# Shaping an antibody against a DUF6514 protein

The target is a DUF6514 family protein from an uncultured Oscillibacter species, and the sequence may represent just one domain.

Target sequence: MSGNDAHSSGHTYQYELYQMASAGSSSPYGILGRERLGGAWATVAVIAAFSDNREAVMRLAEKCTDLQLSPGQLLDVVSDFIAQESMDAPSRRKRGTQ

The binder is an antibody Fv, made of heavy (VH) and light (VL) variable domains.

Starting design: VH: EVQLVESGGGLVKPGGSLRLSCAASGFNFRKYSMNWVRQAPGKGLEWVSYISLDGDPTYYADTVKGRFTISRDNAKNSLYLQMNSLRAEDTAVYYCARRRASDVVWGQGTTVTVSS VL: DIVMTQSPDSLAVSLGERATINCKSSQSLSLPGLNLSLLTWFQQKPGQPPKLLIYWASNRASGVPDRFSGSGSGTDFTLTISSLQAEDVAVYYCQNRYLGSHTFGQGTKLEIK

Modelled complex:
Amino acid sequence: MSGNDAHSSGHTYQYELYQMASAGSSSPYGILGRERLGGAWATVAVIAAFSDNREAVMRLAEKCTDLQLSPGQLLDVVSDFIAQESMDAPSRRKRGTQ
Amino acid sequence: EVQLVESGGGLVKPGGSLRLSCAASGFNFRKYSMNWVRQAPGKGLEWVSYISLDGDPTYYADTVKGRFTISRDNAKNSLYLQMNSLRAEDTAVYYCARRRASDVVWGQGTTVTVSS
Amino acid sequence: DIVMTQSPDSLAVSLGERATINCKSSQSLSLPGLNLSLLTWFQQKPGQPPKLLIYWASNRASGVPDRFSGSGSGTDFTLTISSLQAEDVAVYYCQNRYLGSHTFGQGTKLEIK
Repeated sequence: MSGNDAHSSGHTYQYELYQMASAGSSSPYGILGRERLGGAWATVAVIAAFSDNREAVMRLAEKCTDLQLSPGQLLDVVSDFIAQESMDAPSRRKRGTQ
Repeated sequence: EVQLVESGGGLVKPGGSLRLSCAASGFNFRKYSMNWVRQAPGKGLEWVSYISLDGDPTYYADTVKGRFTISRDNAKNSLYLQMNSLRAEDTAVYYCARRRASDVVWGQGTTVTVSS
Repeated sequence: DIVMTQSPDSLAVSLGERATINCKSSQSLSLPGLNLSLLTWFQQKPGQPPKLLIYWASNRASGVPDRFSGSGSGTDFTLTISSLQAEDVAVYYCQNRYLGSHTFGQGTKLEIK
């Protein structure tokens, strides 16, 4: 789960929920990606404030970690998540999409 | 070398079925989302379907929804397209494609002909 | 599905001259919370699979000559070839990748005048 998990010693990438303090967004949750570099973890990707569904973003981050997603693919994965979330959220159909 | 090789195309009558396969090699297949794209003779490109890294979510073009099913087997480095209730307008070369925002790798294509 | 409309359907341009191809989407391709548009440009030469030119509306893919550039955001996008070369004869496609739609434009055939 965290980058300090004993199982993370075999991983190159870790992804986790990201929330900026004082973001002020109705969609405050994003994803942070880290890479193991020289025995330490370094942040190599951040996609901020794209969802209001904390649990769904946490599950997405866990999936990205389990699959060892390359940071270069993160935006593709997040864009697909946003697309699916927009189609599944009835309260968000004010623009007439469907 | 990064390679995608499609197979399973052929001649089929309207209403029939085919299953296309795409064998991947030279890269870590399970780390990439995949697409099927088709091109009818003398026509433009038409996106057919998308599948994420672990097989969920999937997306389909409106023209194939309900008739085609995309799937993958990461253990076999393989992508599939099950095509049912085929129509003449499904006639095309079908490509599989490995997609990343800054890089796309295409296969050579496999030809599907739907004709009486 | 998002409808992608290219203009013109074809154009002829003299060698060394500027070619401009437009693409309009039926909906904004902007990713919420990010300053990026999910618009891609492809080049397809006769008898070949398509080649990625531009991603995220304005970023050149690796190995693409700097005479190719992309611009635009939201719903209106442009591919520009600043000095046309003979090898640029091809069909050009825009593609969106937003909200579960991955549709292509109808293509623009580029020829030497």

The target site is mostly helical. It mixes hydrophobic residues, including Leu60, Leu67, Leu75, Val77, Ile82 and Met87, with charged ones: Lys63, Asp66, Asp76, Asp80 and Asp88. Loops contribute residues such as Phe50 and Gln68.

Numbering runs sequentially along each chain, without an antibody numbering scheme. Binder residues are marked VH or VL, and unmarked residues belong to the target. All structures and binding outcomes here are computed predictions rather than measurements.

## Step 1: VH Y50R, L53G and Y59T

What happens with VH Y50R, L53G and Y59T, all in CDR-H2?

Prediction: The modelled interaction gets weaker. The swaps remove two aromatic rings and a leucine side chain, but neither design has a reliable pose to explain the loss. The starting design stays.

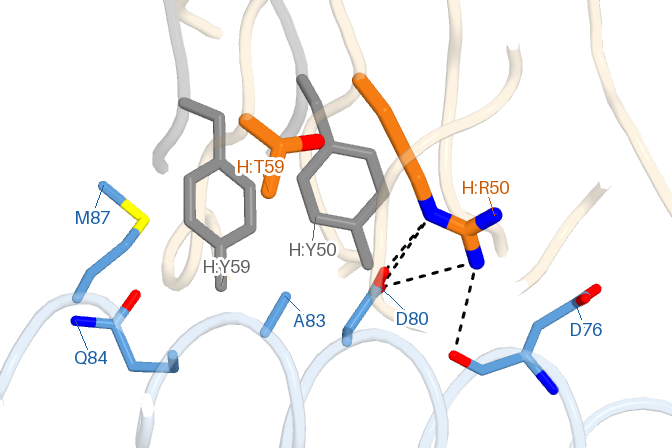
VH Y50R and Y59T near target Asp76, Asp80 and Gln84, with old side chains gray, new ones orange and target residues blue. Each close-up shows one of several predicted models, with close polar atoms joined by dashes; a bond that most other predictions lack is treated as absent in the text.

## Step 2: VH Y32R and VL L99F

How do VH Y32R in CDR-H1 and VL L99F in CDR-L3 fare?

Prediction: The pair underperforms the start in silico and is dropped. One loop trades a ring for a charge and the other gains a ring, but the placement remains too uncertain to interpret.

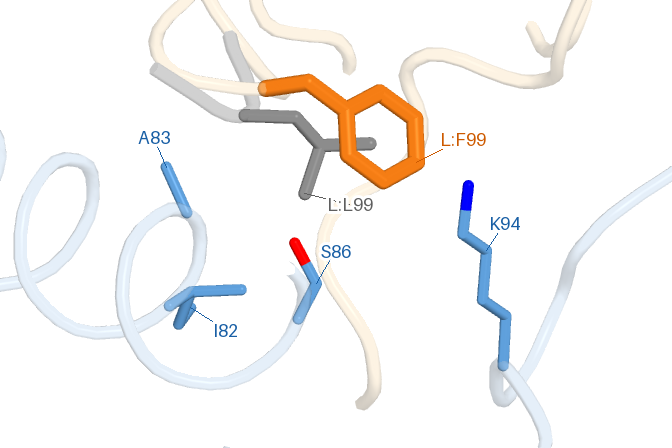
VL L99F with target Ile82, Ala83 and Ser86.

## Step 3: VL L38I

Does VL L38I in CDR-L1 make a difference?

Prediction: Predicted binding is reduced, so the start stands. Isoleucine moves the side chain's branch closer to the backbone, though no dependable contacts show why that matters.

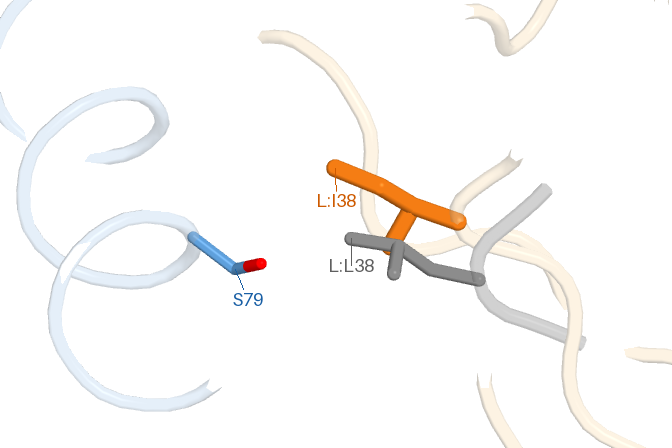
VL L38I with target Ser79.

## Step 4: VH R99K, VL P32W and L36M

What about VH R99K in CDR-H3 with VL P32W and L36M in CDR-L1?

Prediction: This set is predicted to diminish binding and is discarded. It keeps the positive charge in CDR-H3 and adds bulk to CDR-L1. The pose remains unresolved, as does the cause.

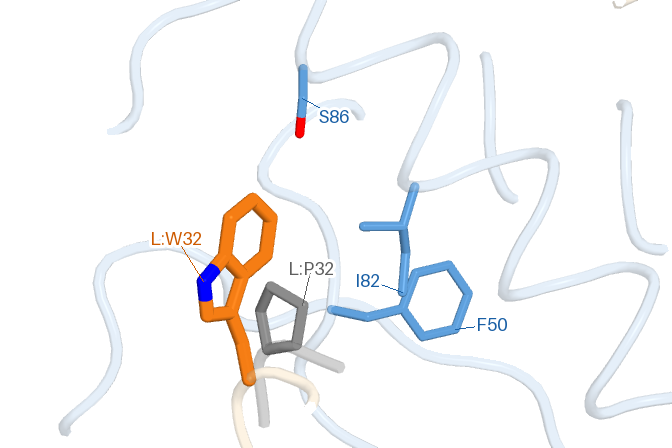
VL P32W with target Phe50, Ile82 and Ser86.

## Step 5: VL L38S and L99Y

What comes of VL L38S and L99Y?

Prediction: Predicted binding is essentially unchanged. Two leucines give way to hydroxyl-bearing side chains without the antibody finding a clear position. The start remains the best design so far.

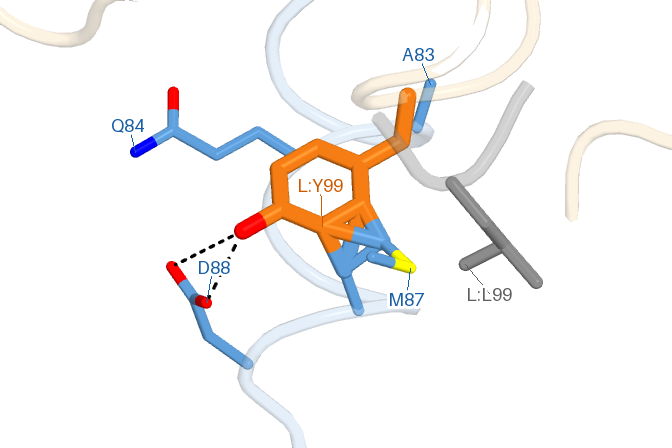
VL L99Y with target Ala83, Gln84 and Met87, the old binder laid onto the new pose.

## Step 6: VH D54F

What does VH D54F do in CDR-H2?

Prediction: The modelled interaction gets stronger. A credible pose appears, with VH Phe54 resting against Lys63, Leu67 and Val77. Aspartate is costly to bury, whereas a phenyl ring probably suits these hydrophobic side chains and the lysine's hydrocarbon stem. Made alone, the swap earns the credit and is carried forward.

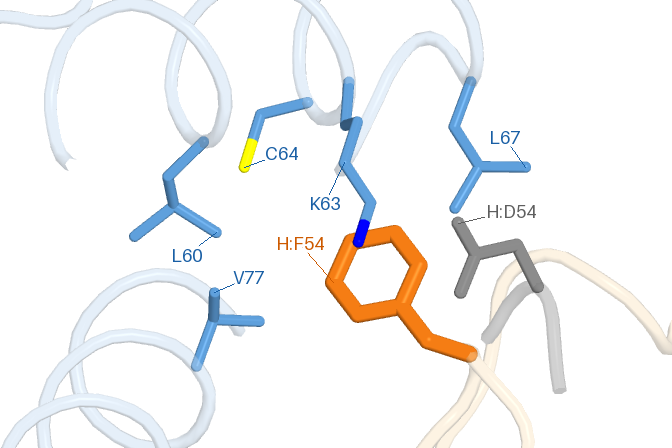
VH D54F with target Leu60, Lys63, Leu67 and Val77.

## Step 7: VH A101S, VL L38I and L99P

How does the design respond to VH A101S with VL L38I and L99P?

Prediction: It outperforms the best design so far in silico, and all three swaps are kept. In CDR-H3, VH Ala101 only grazes Gly72 and Asp76, while serine hydrogen-bonds to Asp76 through both backbone and side chain. VL Pro99 sits against Asp80 and Ala83, giving up the leucine's contacts with Ser79 and Ile82. VL position 38 loses touch with Leu75.

Elsewhere, VH Phe54 reaches Leu60 and VH Lys31 bonds to the Gln68 backbone, although VL Arg97 loses its salt bridge to Asp76. The serine's bonds plausibly help, but no swap can be credited individually.

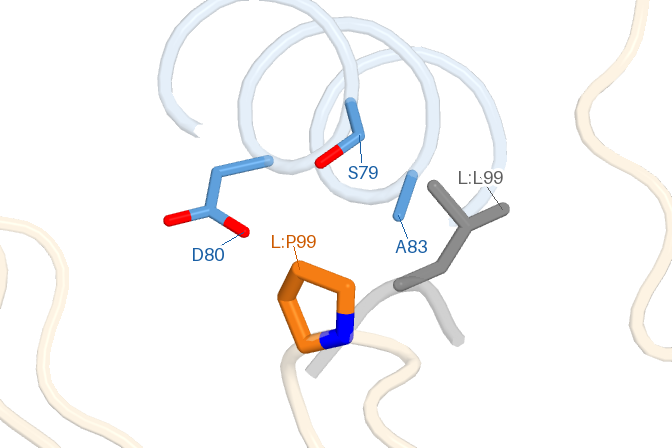
VL L99P with target Ser79, Asp80 and Ala83, the old binder laid onto the new pose.

## Step 8: VH F54D, VL G33D and P99K

What if VH F54D, VL G33D and VL P99K introduce three charges?

Prediction: Predicted binding is sharply reduced, and the step 7 design stays. The variant has no trustworthy pose. Removing the ring from Leu60, Lys63 and Val77 is a likely contributor, though either VL swap could also matter.

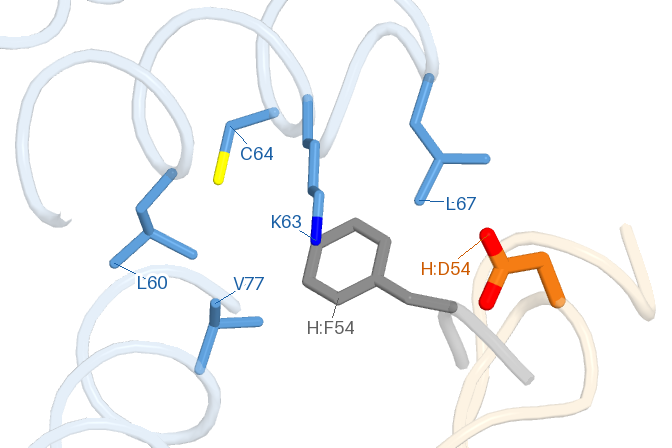
VH F54D with target Leu60, Lys63 and Val77, the variant laid onto the earlier pose.

## Step 9: VH S33N and S101D

Where do VH S33N and S101D lead?

Prediction: The modelled interaction gets much weaker, so neither is kept. In a shifted pose, VH Asp101 makes a backbone hydrogen bond with Gly72 but replaces the serine's bonds to Asp76 with a nearby negative charge, which probably repels it. VH Asn33, like the serine before it, only skims the target, and VH Lys31 loses its bonds to Gln68 and Gln73.

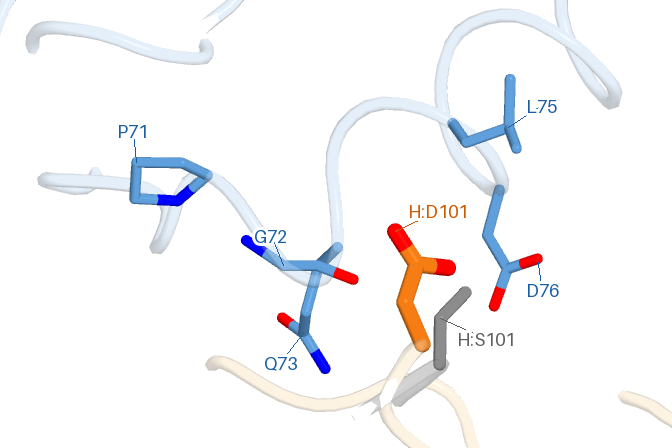
VH S101D with target Gly72 and Asp76, the old binder laid onto the new pose.

## Step 10: VH R100K and S101K, VL P99G

How do VH R100K and S101K work alongside VL P99G?

Prediction: The trio heavily underperforms in silico and is set aside. Lysines might seem suited to an acidic surface, yet VH Lys101 loses the bonds to Asp76, and VH Lys100 lacks even the arginine's glancing contacts. VL Gly99 trades proline's packing for a backbone bond to Ser79. The salt bridge from VH Arg99 to Asp80 also disappears.

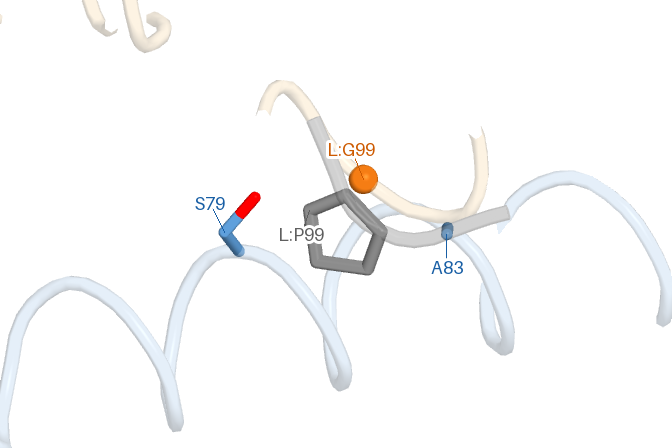
VL P99G with target Ser79 and Ala83, the old binder laid onto the new pose.

## Step 11: VH K31T, F54L and R100Y

What follows from VH K31T, F54L and R100Y, one in each heavy-chain CDR?

Prediction: The swaps are predicted to diminish binding greatly and are dropped. VH Leu54 keeps Lys63 but misses Leu60 and Val77, suggesting that this patch needs size as well as hydrophobicity. VH Thr31 retains the backbone bond to Gln73 but loses Leu67 and Gln68. New packing by VH Tyr100 against Gly72 and Gln73 apparently cannot compensate.

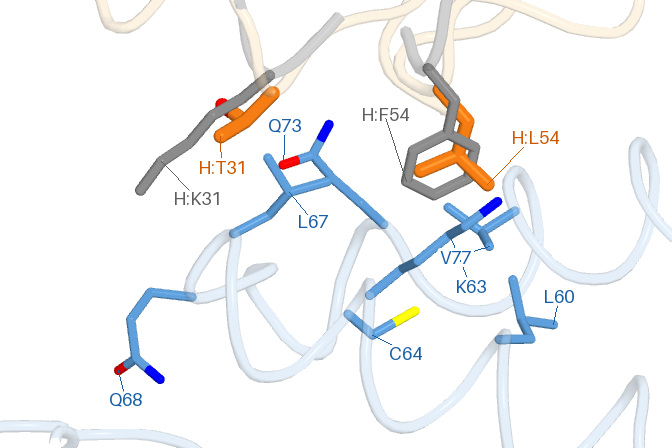
VH F54L and K31T with target Leu60, Lys63, Gln68 and Gln73.

## Step 12: VH F54D, VL G33P and Y98G

How does VH F54D fare with VL G33P and Y98G?

Prediction: Predicted binding is reduced, and the step 7 design remains. The pose moves, with VH Asp54 forming a salt bridge to Lys63 in place of the ring's broader packing. VL Pro33 gains Phe50 and Ile82, while VL Gly98 loses the tyrosine's contact with Ala83. The lost packing may outweigh these gains.

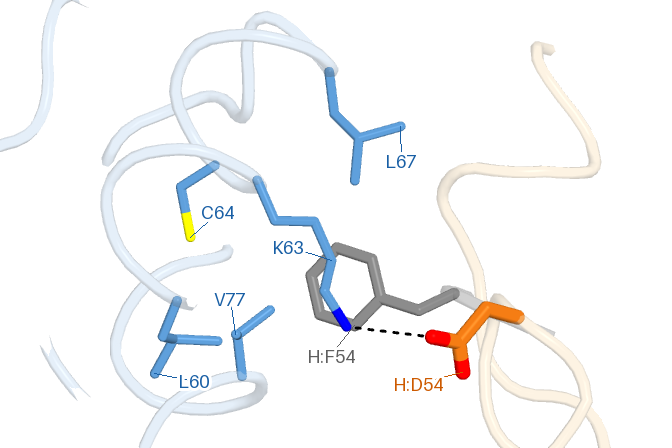
VH F54D with target Leu60, Lys63 and Leu67.

## Step 13: VH F54D and VL P32S

And if VH F54D is paired with VL P32S?

Prediction: The modelled interaction gets far weaker, so the pair is discarded. VH Asp54 again bridges to Lys63 in an altered pose, seemingly a poor substitute for the ring. VL Ser32 merely brushes Phe50, whereas proline leans on Ile82, and VH Arg99 loses its bridge to Asp80.

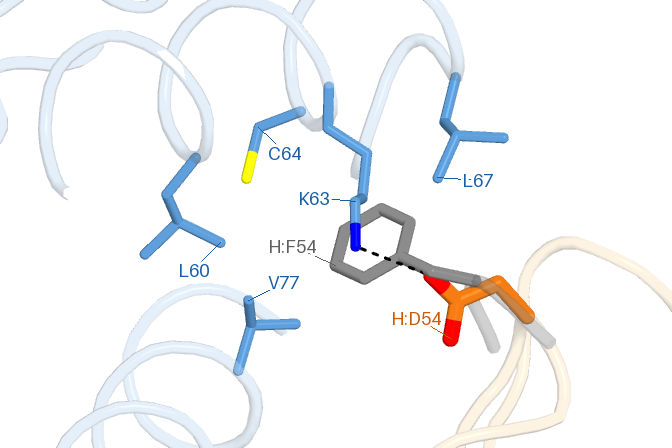
VH F54D with target Lys63, Leu67 and Val77.

## Step 14: VL G33P and G100R

What happens when VL G33P and G100R replace two glycines?

Prediction: The pair is predicted to boost binding, giving a new best design so far. Both glycines make only marginal contact. Now VL Pro33 lies against Phe50, while VL Arg100 packs against Met87 and forms a salt bridge with Asp88. Proline may also stiffen CDR-L1, and arginine's long stem and charged tip appear to suit its two neighbors.

The pose adjusts, bringing VL Leu31 onto Ile82 and Ala83 and VL Leu34 onto Leu75, while VH Tyr50 loses a hydrogen bond to Asp80. Each swap's share of the gain is unknown.

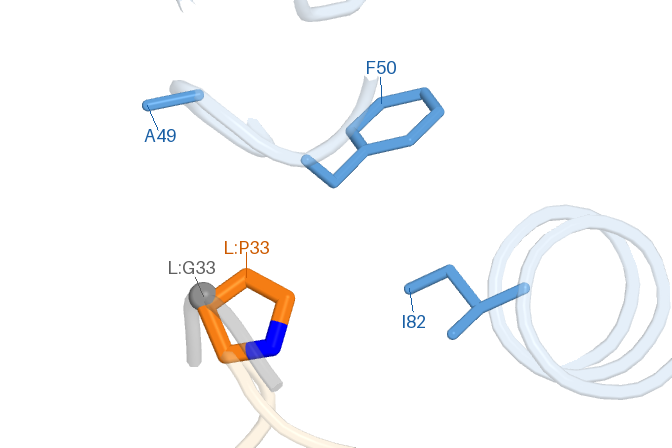
VL G33P with target Ala49, Phe50 and Ile82.

## Step 15: VH R30L and Y59R, VL R100L

What is the effect of VH R30L and Y59R with VL R100L?

Prediction: The variant underperforms the step 14 design in silico and is dropped. VL Leu100 cannot form the salt bridge to Asp88, and VH Arg59 exchanges the tyrosine's hydrogen bond to Gln84 for contact with Met87. VH position 30 touches Leu67 either way, so the lost polar bonds are the likelier cause.

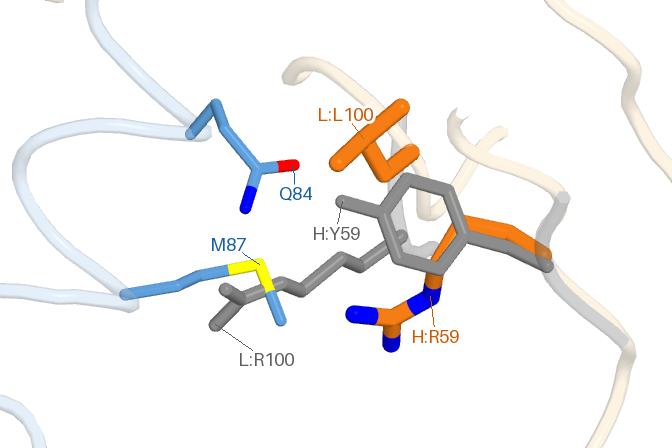
VL R100L and VH Y59R with target Gln84 and Met87, the old binder laid onto the new pose.

## Step 16: VH S52D and VL R97T

Do VH S52D and VL R97T change anything?

Prediction: Predicted binding is greatly reduced, and neither swap stays. VH Ser52 has no lasting contact, but aspartate there puts a negative charge near Asp80. VL Thr97 meanwhile removes a positive charge that just reaches the same residue. Together they probably make Asp80 harder to accommodate.

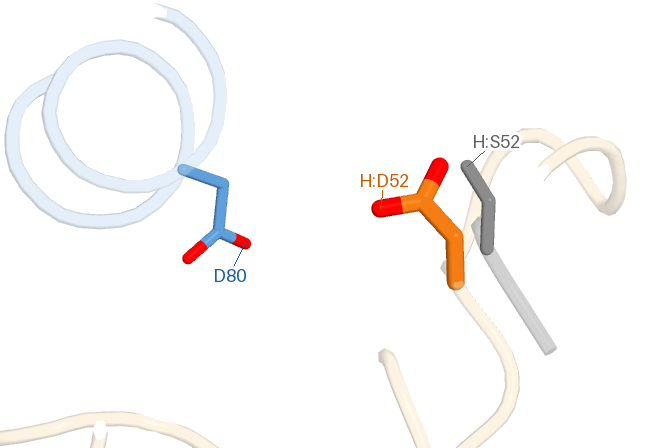
VH S52D with target Asp80.

## Step 17: VH Y59S, VL Y98N and P99I

How about VH Y59S with VL Y98N and P99I?

Prediction: The modelled interaction is about as strong as before, so the step 14 design is retained. VH Ser59 loses the bond to Gln84, VL Asn98 only grazes Ala83 and Met87, and VL Ile99 keeps Asp80 but not Gln84. VH Arg100 gains contact with Gln73, but the contacts do not fully explain the tolerance.

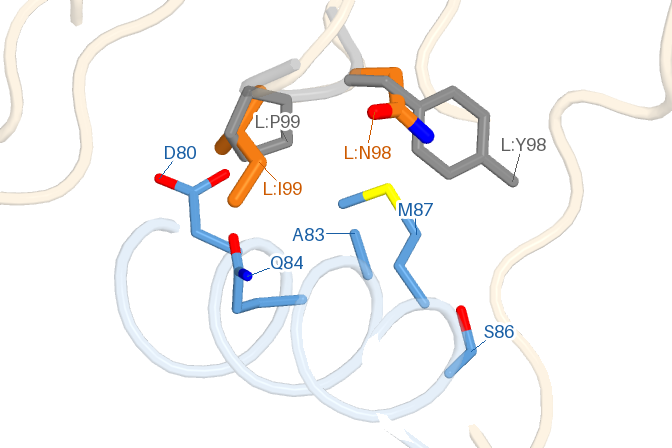
VL P99I and Y98N with target Asp80, Ala83, Gln84 and Met87.

## Step 18: VH F54Q and VL W56I

What results from VH F54Q with VL W56I in CDR-L2?

Prediction: The pair underperforms by a wide margin in silico and is rejected. It removes the VH ring covering Leu60, Lys63, Leu67 and Val77, along with the VL ring against Leu75. No reliable pose remains, and either loss could be responsible.

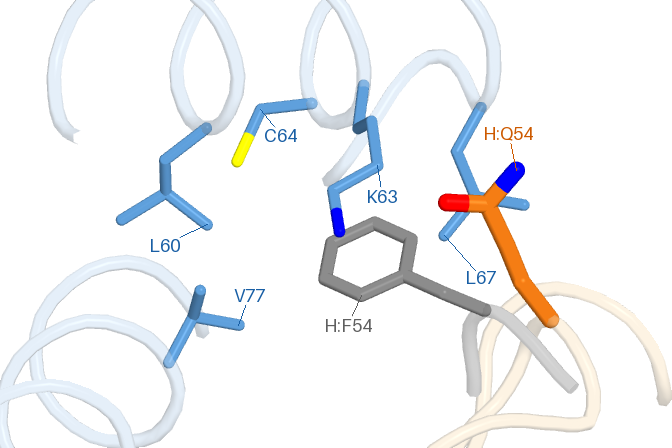
VH F54Q with target Leu60, Lys63, Leu67 and Val77, the variant laid onto the earlier pose.

## What this target wants from a binder

The step 14 design is the best overall, with a confident modelled interface and predicted binding far better than the start's. It carries VH D54F and A101S, plus VL G33P, L38I, L99P and G100R.

Final design: VH: EVQLVESGGGLVKPGGSLRLSCAASGFNFRKYSMNWVRQAPGKGLEWVSYISLFGDPTYYADTVKGRFTISRDNAKNSLYLQMNSLRAEDTAVYYCARRRSSDVVWGQGTTVTVSS VL: DIVMTQSPDSLAVSLGERATINCKSSQSLSLPPLNLSILTWFQQKPGQPPKLLIYWASNRASGVPDRFSGSGSGTDFTLTISSLQAEDVAVYYCQNRYPRSHTFGQGTKLEIK

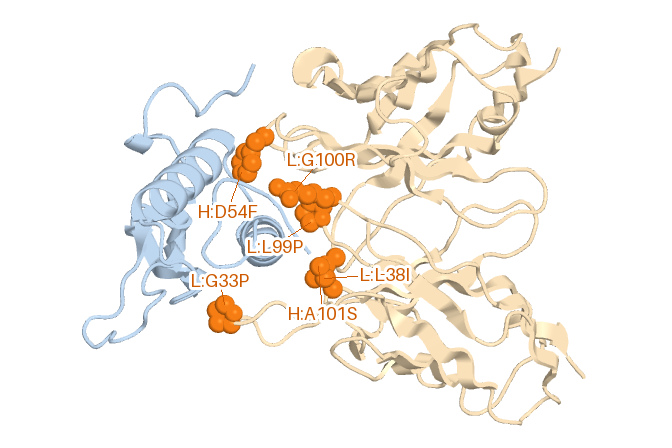
The final complex, with the target pale blue, the binder pale orange and side chains that differ from the start as orange spheres.

The predictions most clearly favor phenylalanine at VH 54, covering Leu60, Lys63, Leu67 and Val77. It is the only gain traced to a single swap. Further nonpolar packing comes from VL Pro33 on Phe50, and from VL Leu31, VL Leu34, VL Leu36 and VL Trp56 along the helix from Leu75 to Ala83.

For the target's acids, the models favor well-placed partners: a small hydrogen-bond donor at VH 101 for Asp76, and arginines at VH 99 for Asp80 and VL 100 for Asp88. VH Lys31 adds bonds to Gln68 and Gln73. These preferences rest on contacts and combined swaps, so they are less certain. VH 59, VL 98 and VL 99 appear to tolerate some change.

The predictions argue against smaller or polar residues at VH 54, acids at VH 52 or VH 101 facing the target's own, and lysine at VH 101. Positive charge seems useful where it can actually reach an acidic partner.